Fitting an antibody to a DUF465 domain protein

The surface this antibody covers on its target, a DUF465 domain-containing protein, is almost entirely helical. The light chain mostly faces a stretch rich in arginine and lysine, while the heavy chain lies across leucines and a cysteine bordered by charged residues.

Target sequence: MDTTSPSDIALKLAELRQQHRALDERIAQLAANAGDELEAKRLKRRKLQLKDCIARLESLLIPDEPA

Starting antibody Fv: VH: QVQLQQSGPRLVRPSQTLSLTCAISGDSISTEFTYNSWIRQSPSRGLEWLGRTWYIFIFLDDYAVSVKSRITVNPDTSRNQFTLQLNSVTPEDTALYYCARSNGGDGGVDSPFEYWGQGTLVTVSS VL: QSALTQPASVSGSPGQSITISCTGTSSGDVNMDFVSWYQQHPDKAPKVLLYEVSSRPSGVSSRFSGSKSGNTASLTISGLQAEDQADYHCSSDLNTTEEVFGGGTKLTVL

This is the structural model for those sequences.
Amino acid sequence: MDTTSPSDIALKLAELRQQHRALDERIAQLAANAGDELEAKRLKRRKLQLKDCIARLESLLIPDEPA
Amino acid sequence: QVQLQQSGPRLVRPSQTLSLTCAISGDSISTEFTYNSWIRQSPSRGLEWLGRTWYIFIFLDDYAVSVKSRITVNPDTSRNQFTLQLNSVTPEDTALYYCARSNGGDGGVDSPFEYWGQGTLVTVSS
Amino acid sequence: QSALTQPASVSGSPGQSITISCTGTSSGDVNMDFVSWYQQHPDKAPKVLLYEVSSRPSGVSSRFSGSKSGNTASLTISGLQAEDQADYHCSSDLNTTEEVFGGGTKLTVL
């Protein structure tokens, strides 16, 4: 049996969405300040990973909840 | 000190399922953003990434298109290991099979395959 | 027919520098910013030499260096030594969810 409830998924989604927003801000900061190009690429890759994770967790909520 | 130890049969008959196990010591299979992969190697095809299981709150999987219809990679948290199941094998599946682990921990987005099992030569033959 | 193309073999003499190339397909699906390089001696598992094109893990000799230009990543081995004779593999991401390896390059030290 799955040990994960819809409310636990929703809570984790909120955490991941916050992490994704934090990465957006950090990437923008690096770009605005001519920051380390390698670090920016690493953060962009992590952001893609988070986006993929979010999408997969959202698919476990059927149907989607109204915003 | 992460170590990967492989086990499983070395001979499988055509049309059967190839099953291999990779036990992890020194780290948890449930460490977030750490990929646990199966990779095989043959003289004619070189290294081929087959698929992975990895954890973020739940276990997710990704599979190479070439084997997606036949492969399953299953985590086992109680034994801290993961398995490969490859269905309907043919002689073309004869290869040296490796498990490998990449660690995406703090400071990196994706690490390379830093940890490898010892390899298991699997022959698919009548 | 891998999405990453490597030469089948290269050779060099002790003390020389050699370069092994790894070229992504023109489709652009392979992310060449995250190319890794592996060294593999006979009967052993691959060992990582470089990741993220040019980053070197602790314990890997500075004789190994990496670069990228356009869609081609390069592994350079300077001061070639007999123990460098091995197979060399590149890898990277394909389609964000898969990994792919090049066909491998056999380095012979003359």

All structures and outcomes here come from computation, not experiment. H: and L: mark the antibody's heavy and light chains, and target residues have no prefix. Numbering runs sequentially along each chain. Each mutant is built on and compared with the best design so far, called the reference.

In CDR-L2, L:Ser55 only grazes Leu38 and Arg42. Is L:S55E a gain, a loss or neutral for binding? The prediction is neutral, so serine stays. Glutamate could in principle pair with Arg42, but it remains just as peripheral.

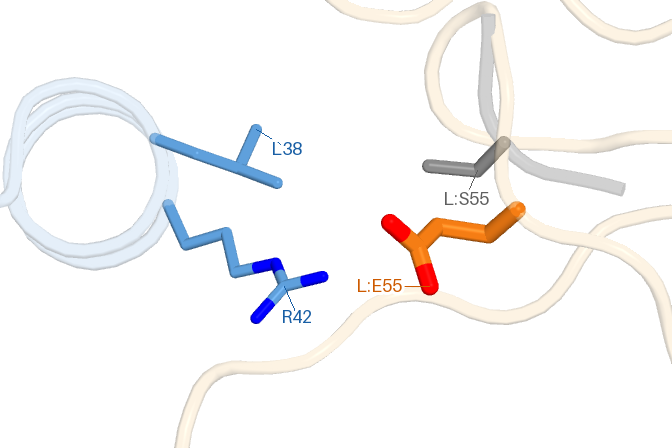
L:S55E beside Leu38 and Arg42, with the old side chain gray, the new one orange and target residues blue. Only one of the repeated predictions is pictured each time, with dashes for its possible hydrogen bonds; only those that persist from model to model count as bonds in the text.

H:Phe57 in CDR-H2 rests against Thr4, Asp8, Ile9 and Lys12. Which way does H:F57V move binding? Sharply upward in the model, making this the reference. Valine keeps Asp8 and Lys12, reaches Leu57 and forms a backbone hydrogen bond with Thr4. The smaller side chain probably lets the loop settle better, outweighing contacts lost elsewhere with Gln49.

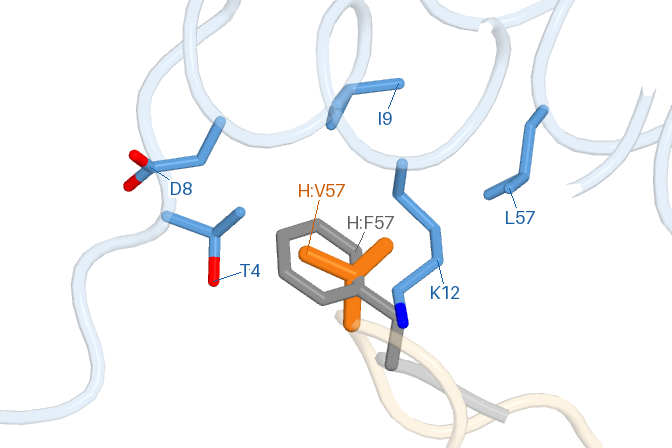
H:F57V among Thr4, Asp8, Ile9, Lys12 and Leu57.

L:Asp33 and L:Asp93 form salt bridges with Lys41 and Arg45 respectively, L:Phe34 lies against both and Arg42, and H:Gly105 skims Arg46 and Gln49. Would H:G105A + L:D33N + L:F34L + L:D93P beat the reference if built? Probably not; it is predicted to fall far short. Of the four, only L:Leu34 holds a steady contact, with Arg45. Removing two acids from this basic stretch is the likely cost, though no single mutation can be blamed.

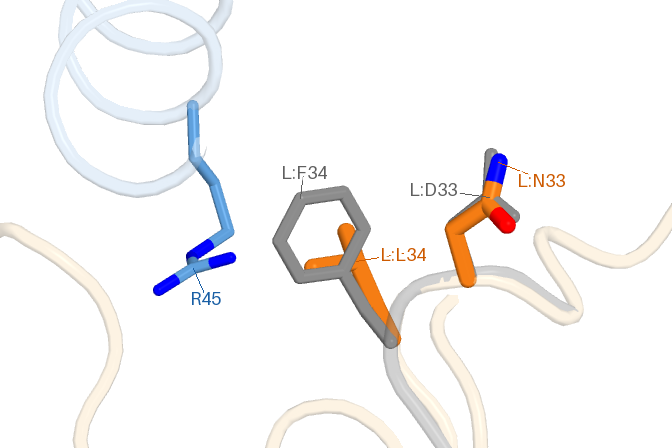
L:F34L and L:D33N near Arg45, with the old binder laid onto the new pose.

L:Thr97 in CDR-L3 hardly reaches Asp52. What happens to predicted affinity with L:T97R? It rises, and the mutation is carried forward. Arginine makes a salt bridge with Asp52 and lies along Arg56, which apparently repays bringing two positive charges close together.

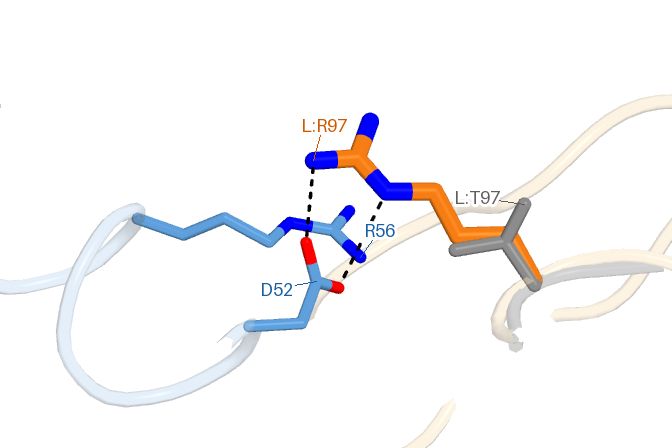
L:T97R beside Asp52 and Arg56.

H:Phe33 in CDR-H1 touches Leu16 and Leu50. Does H:F33W count as a gain, a loss or neither? Neither, by prediction, and the reference stands. Tryptophan keeps Leu50 and exchanges Leu16 for Cys53, seemingly an even trade of nonpolar contacts.

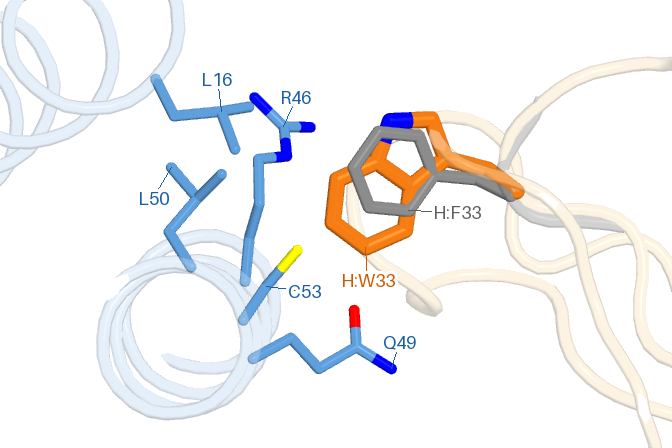
H:F33W with Leu16, Leu50 and Cys53.

L:Thr96 sits against Gln49 and Asp52. In which direction does L:T96V shift binding? The model shows no real shift, so threonine remains. Valine has a similar shape and touches the same pair, suggesting that the hydroxyl adds little.

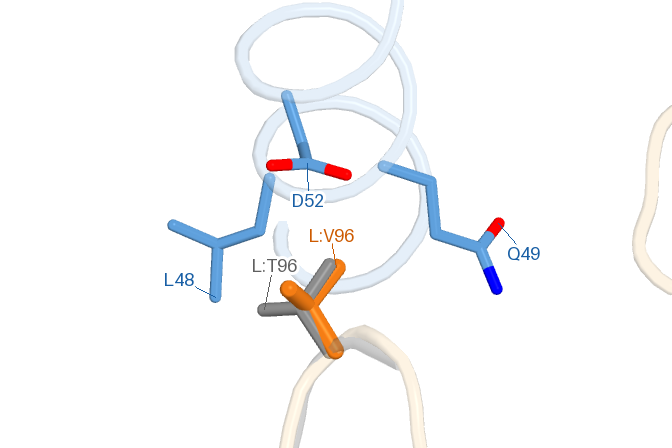
L:T96V near Leu48, Gln49 and Asp52.

H:Ile56 in CDR-H2 nestles among Lys12, Leu16 and Cys53. Would an H:I56D mutant outdo the reference? Probably not; its computed binding is much weaker. Aspartate retains only Cys53, and neighboring H:Val57 and H:Ile58 lose contacts too, including the hydrogen bond to Thr4. No salt bridge forms with Lys12, and a charge probably sits badly in this largely nonpolar spot.

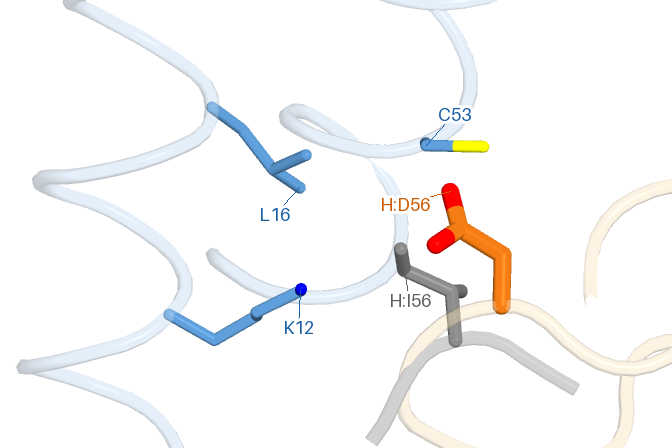
H:I56D among Lys12, Leu16 and Cys53.

H:Ile58 contacts Thr4, Leu57 and Leu60. How does predicted affinity respond to H:I58V? It holds steady, and isoleucine is kept. The shorter valine gives up Leu57 but retains the other two, so that contact appears dispensable here.

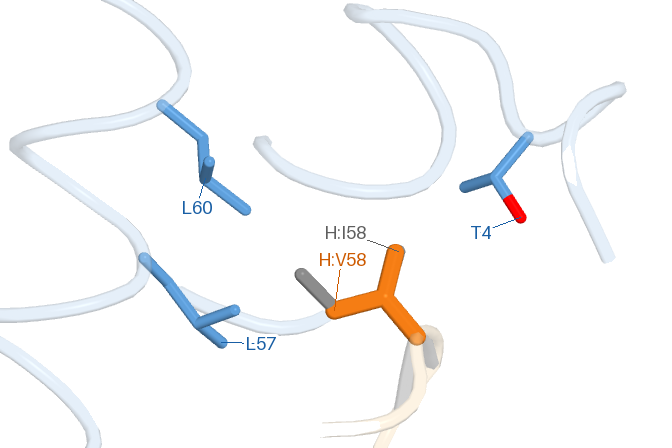
H:I58V beside Thr4, Leu57 and Leu60.

H:Phe59 has no lasting target contact and H:Gly107 brushes Arg46, while L:Asp33 pairs with Lys41 and L:Arg97 with Asp52. Is H:F59Y + H:G107A + L:D33L + L:R97M a gain, a loss or neutral? A large predicted loss, so it is dropped. Neither new heavy-chain residue engages the target. L:Leu33 touches Leu38 and Lys41, and L:Met97 touches Asp52, but both salt bridges are gone. Nonpolar contact seems a poor substitute, although the four effects cannot be separated.

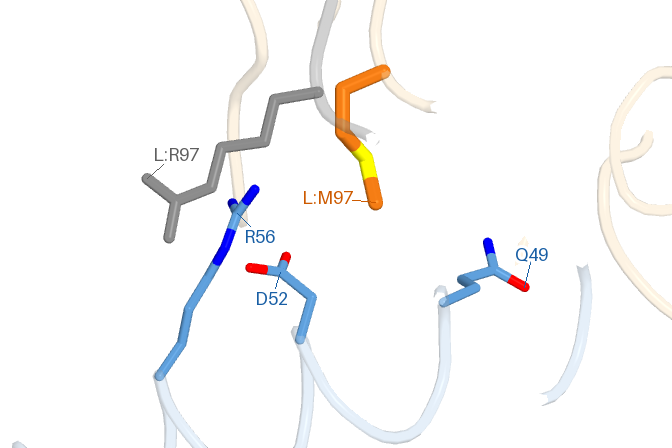
L:R97M near Gln49, Asp52 and Arg56.

H:Ser111 in CDR-H3 lies just within reach of Arg45. Does H:S111T push binding up or down? Predicted binding stays level, leaving the reference unchanged. Threonine makes no stable contact, so this side chain probably has little at stake.

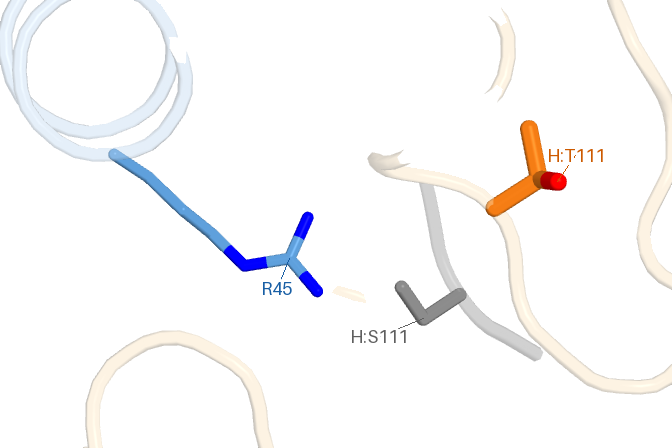
H:S111T near Arg45.

H:Phe33 leans on Leu16 and Leu50, and L:Phe34 on Lys41, Arg42 and Arg45; H:Gly107 grazes Arg46, and H:Ser111 grazes Arg45. Would H:F33V + H:G107L + H:S111N + L:F34L bind better than the reference? Probably not; they are predicted to be even, and the mutant is set aside. H:Leu107 gains a backbone hydrogen bond to Arg46 and contacts Gln49, Leu50 and Cys53. However, H:Val33 and H:Asn111 have no steady partner, and L:Leu34 keeps only Arg45. The gains may offset the loss of two aromatic rings.

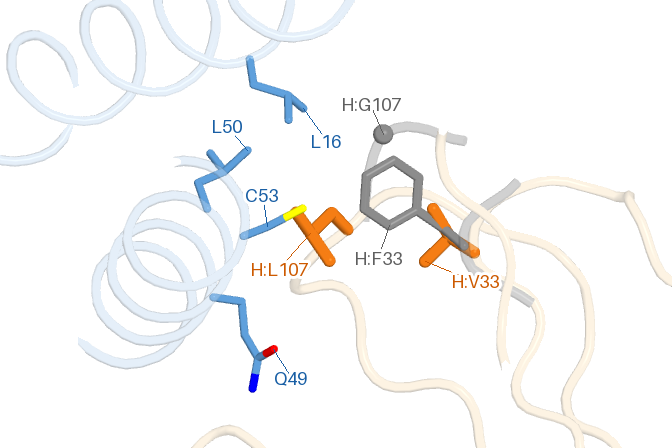
H:G107L and H:F33V with Leu16, Gln49, Leu50 and Cys53, the old binder laid onto the new pose.

H:Ser30 makes no steady contact, H:Phe33 meets Leu16 and Leu50, H:Trp54 meets Cys53, and H:Ile56 touches Lys12, Leu16 and Cys53. What does H:S30L + H:F33W + H:W54F + H:I56V do to predicted affinity? It rises, and all four mutations enter the reference. H:Trp33 covers Leu50 and Cys53, H:Val56 keeps Lys12 and Cys53, and H:Gly104 gains a backbone hydrogen bond to Gln49. H:Phe54 only skims Arg56, and H:Leu30 stays unengaged. Since H:F33W alone is neutral, the benefit probably needs at least one other mutation, but the contacts do not say which.

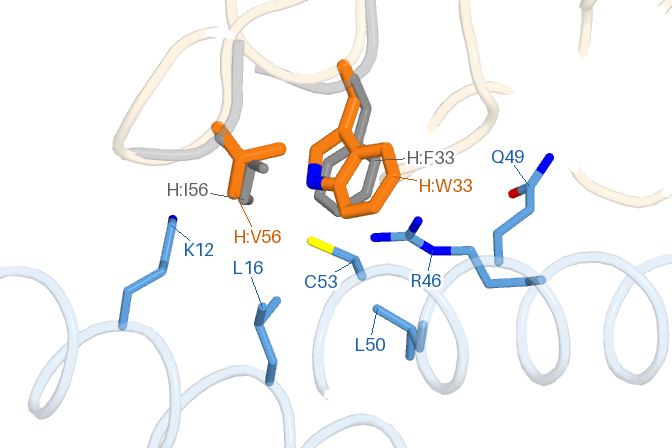
H:F33W and H:I56V with Lys12, Leu16, Leu50 and Cys53.

L:Glu52 in CDR-L2 lies against Leu38 and Arg42, forming a salt bridge with the latter. Is L:E52D a gain, a loss or a draw? A predicted draw, so glutamate stays. Aspartate loses the packing but keeps the bridge, suggesting that charge matters more than length. Elsewhere, L:Ser55 gains a hydrogen bond to Arg42 and H:Gly104 loses its bond to Gln49.

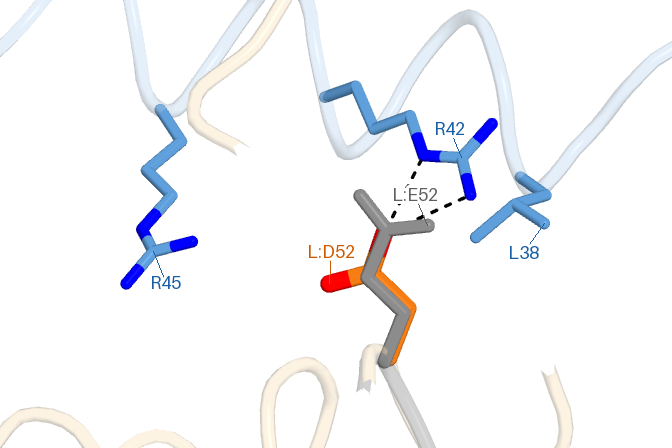
L:E52D near Leu38, Arg42 and Arg45.

H:Val57 now touches Asp8, Ile9, Lys12 and Leu57, alongside its backbone bond to Thr4. Where does H:V57W take binding? Downward in the prediction, so valine is retained. Tryptophan holds only Ile9 and Lys12, and H:Val56 loses Lys12, despite some new contacts elsewhere. As with the original phenylalanine, a bulky ring seems to keep the loop from seating well.

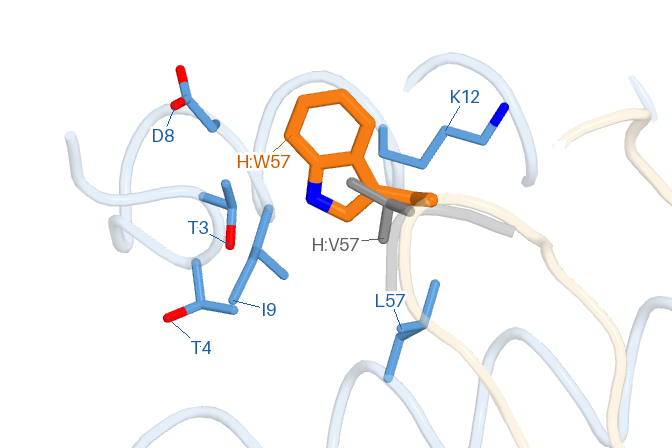
H:V57W among Thr4, Asp8, Ile9, Lys12 and Leu57.

H:Val56 rests on Lys12 and Cys53, and L:Thr96 on Asp52; H:Tyr35 brushes Gln49, and H:Asp106 brushes Gln19 and Arg46. If built, would H:Y35L + H:V56A + H:D106G + L:T96N surpass the reference? Probably not; it is expected to bind far more weakly. H:Gly106 forms a backbone hydrogen bond to Gln49 as H:Gly104 loses one. H:Ala56 and L:Asn96 barely reach the target, and H:Leu35 has no firm contact. Lost packing is a plausible cause, though no mutation is isolated.

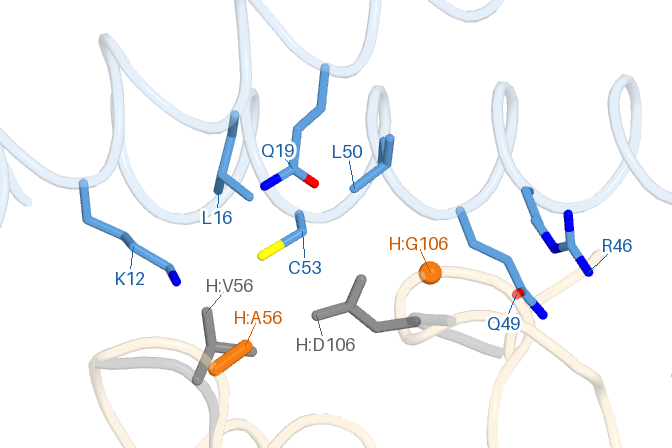
H:V56A and H:D106G with Lys12, Gln19, Arg46, Gln49 and Cys53.

The best design overall carries H:S30L + H:F33W + H:W54F + H:I56V + H:F57V + L:T97R. It is predicted to bind far better than the starting antibody, with a confidently modelled interface.

Final sequence: VH: QVQLQQSGPRLVRPSQTLSLTCAISGDSILTEWTYNSWIRQSPSRGLEWLGRTFYVVIFLDDYAVSVKSRITVNPDTSRNQFTLQLNSVTPEDTALYYCARSNGGDGGVDSPFEYWGQGTLVTVSS VL: QSALTQPASVSGSPGQSITISCTGTSSGDVNMDFVSWYQQHPDKAPKVLLYEVSSRPSGVSSRFSGSKSGNTASLTISGLQAEDQADYHCSSDLNTREEVFGGGTKLTVL

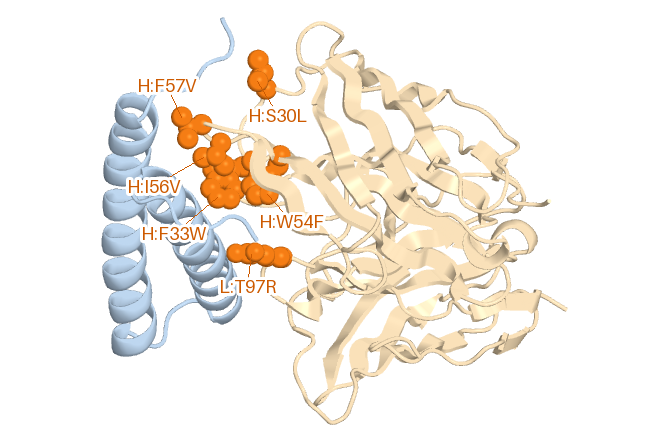
The final complex, with the target pale blue, the binder pale orange and side chains that differ from the start as orange spheres.

On the heavy chain, the predictions favor compact, branched nonpolar residues in CDR-H2: valine or isoleucine at H:56 and H:58, and valine at H:57. These cover the surface around Thr4, Lys12, Cys53 and Leu57, while an aromatic residue at H:33 suits Leu50. Aspartate at H:56 and large rings at H:57 are disfavored, and alanine at H:56 is suspect. The salt bridges from H:Glu32 to Lys12 and H:Asp62 to Arg56 persist but are untested.

On the light chain, the predictions favor complementary charge: acids at L:33, L:52 and L:93 facing Lys41, Arg42 and Arg45, and arginine at L:97 facing the target's Asp52. Either acid serves at L:52. Both mutants that remove two of these bridges, among other changes, are predicted to bind much worse, so replacing them with neutral residues is best avoided.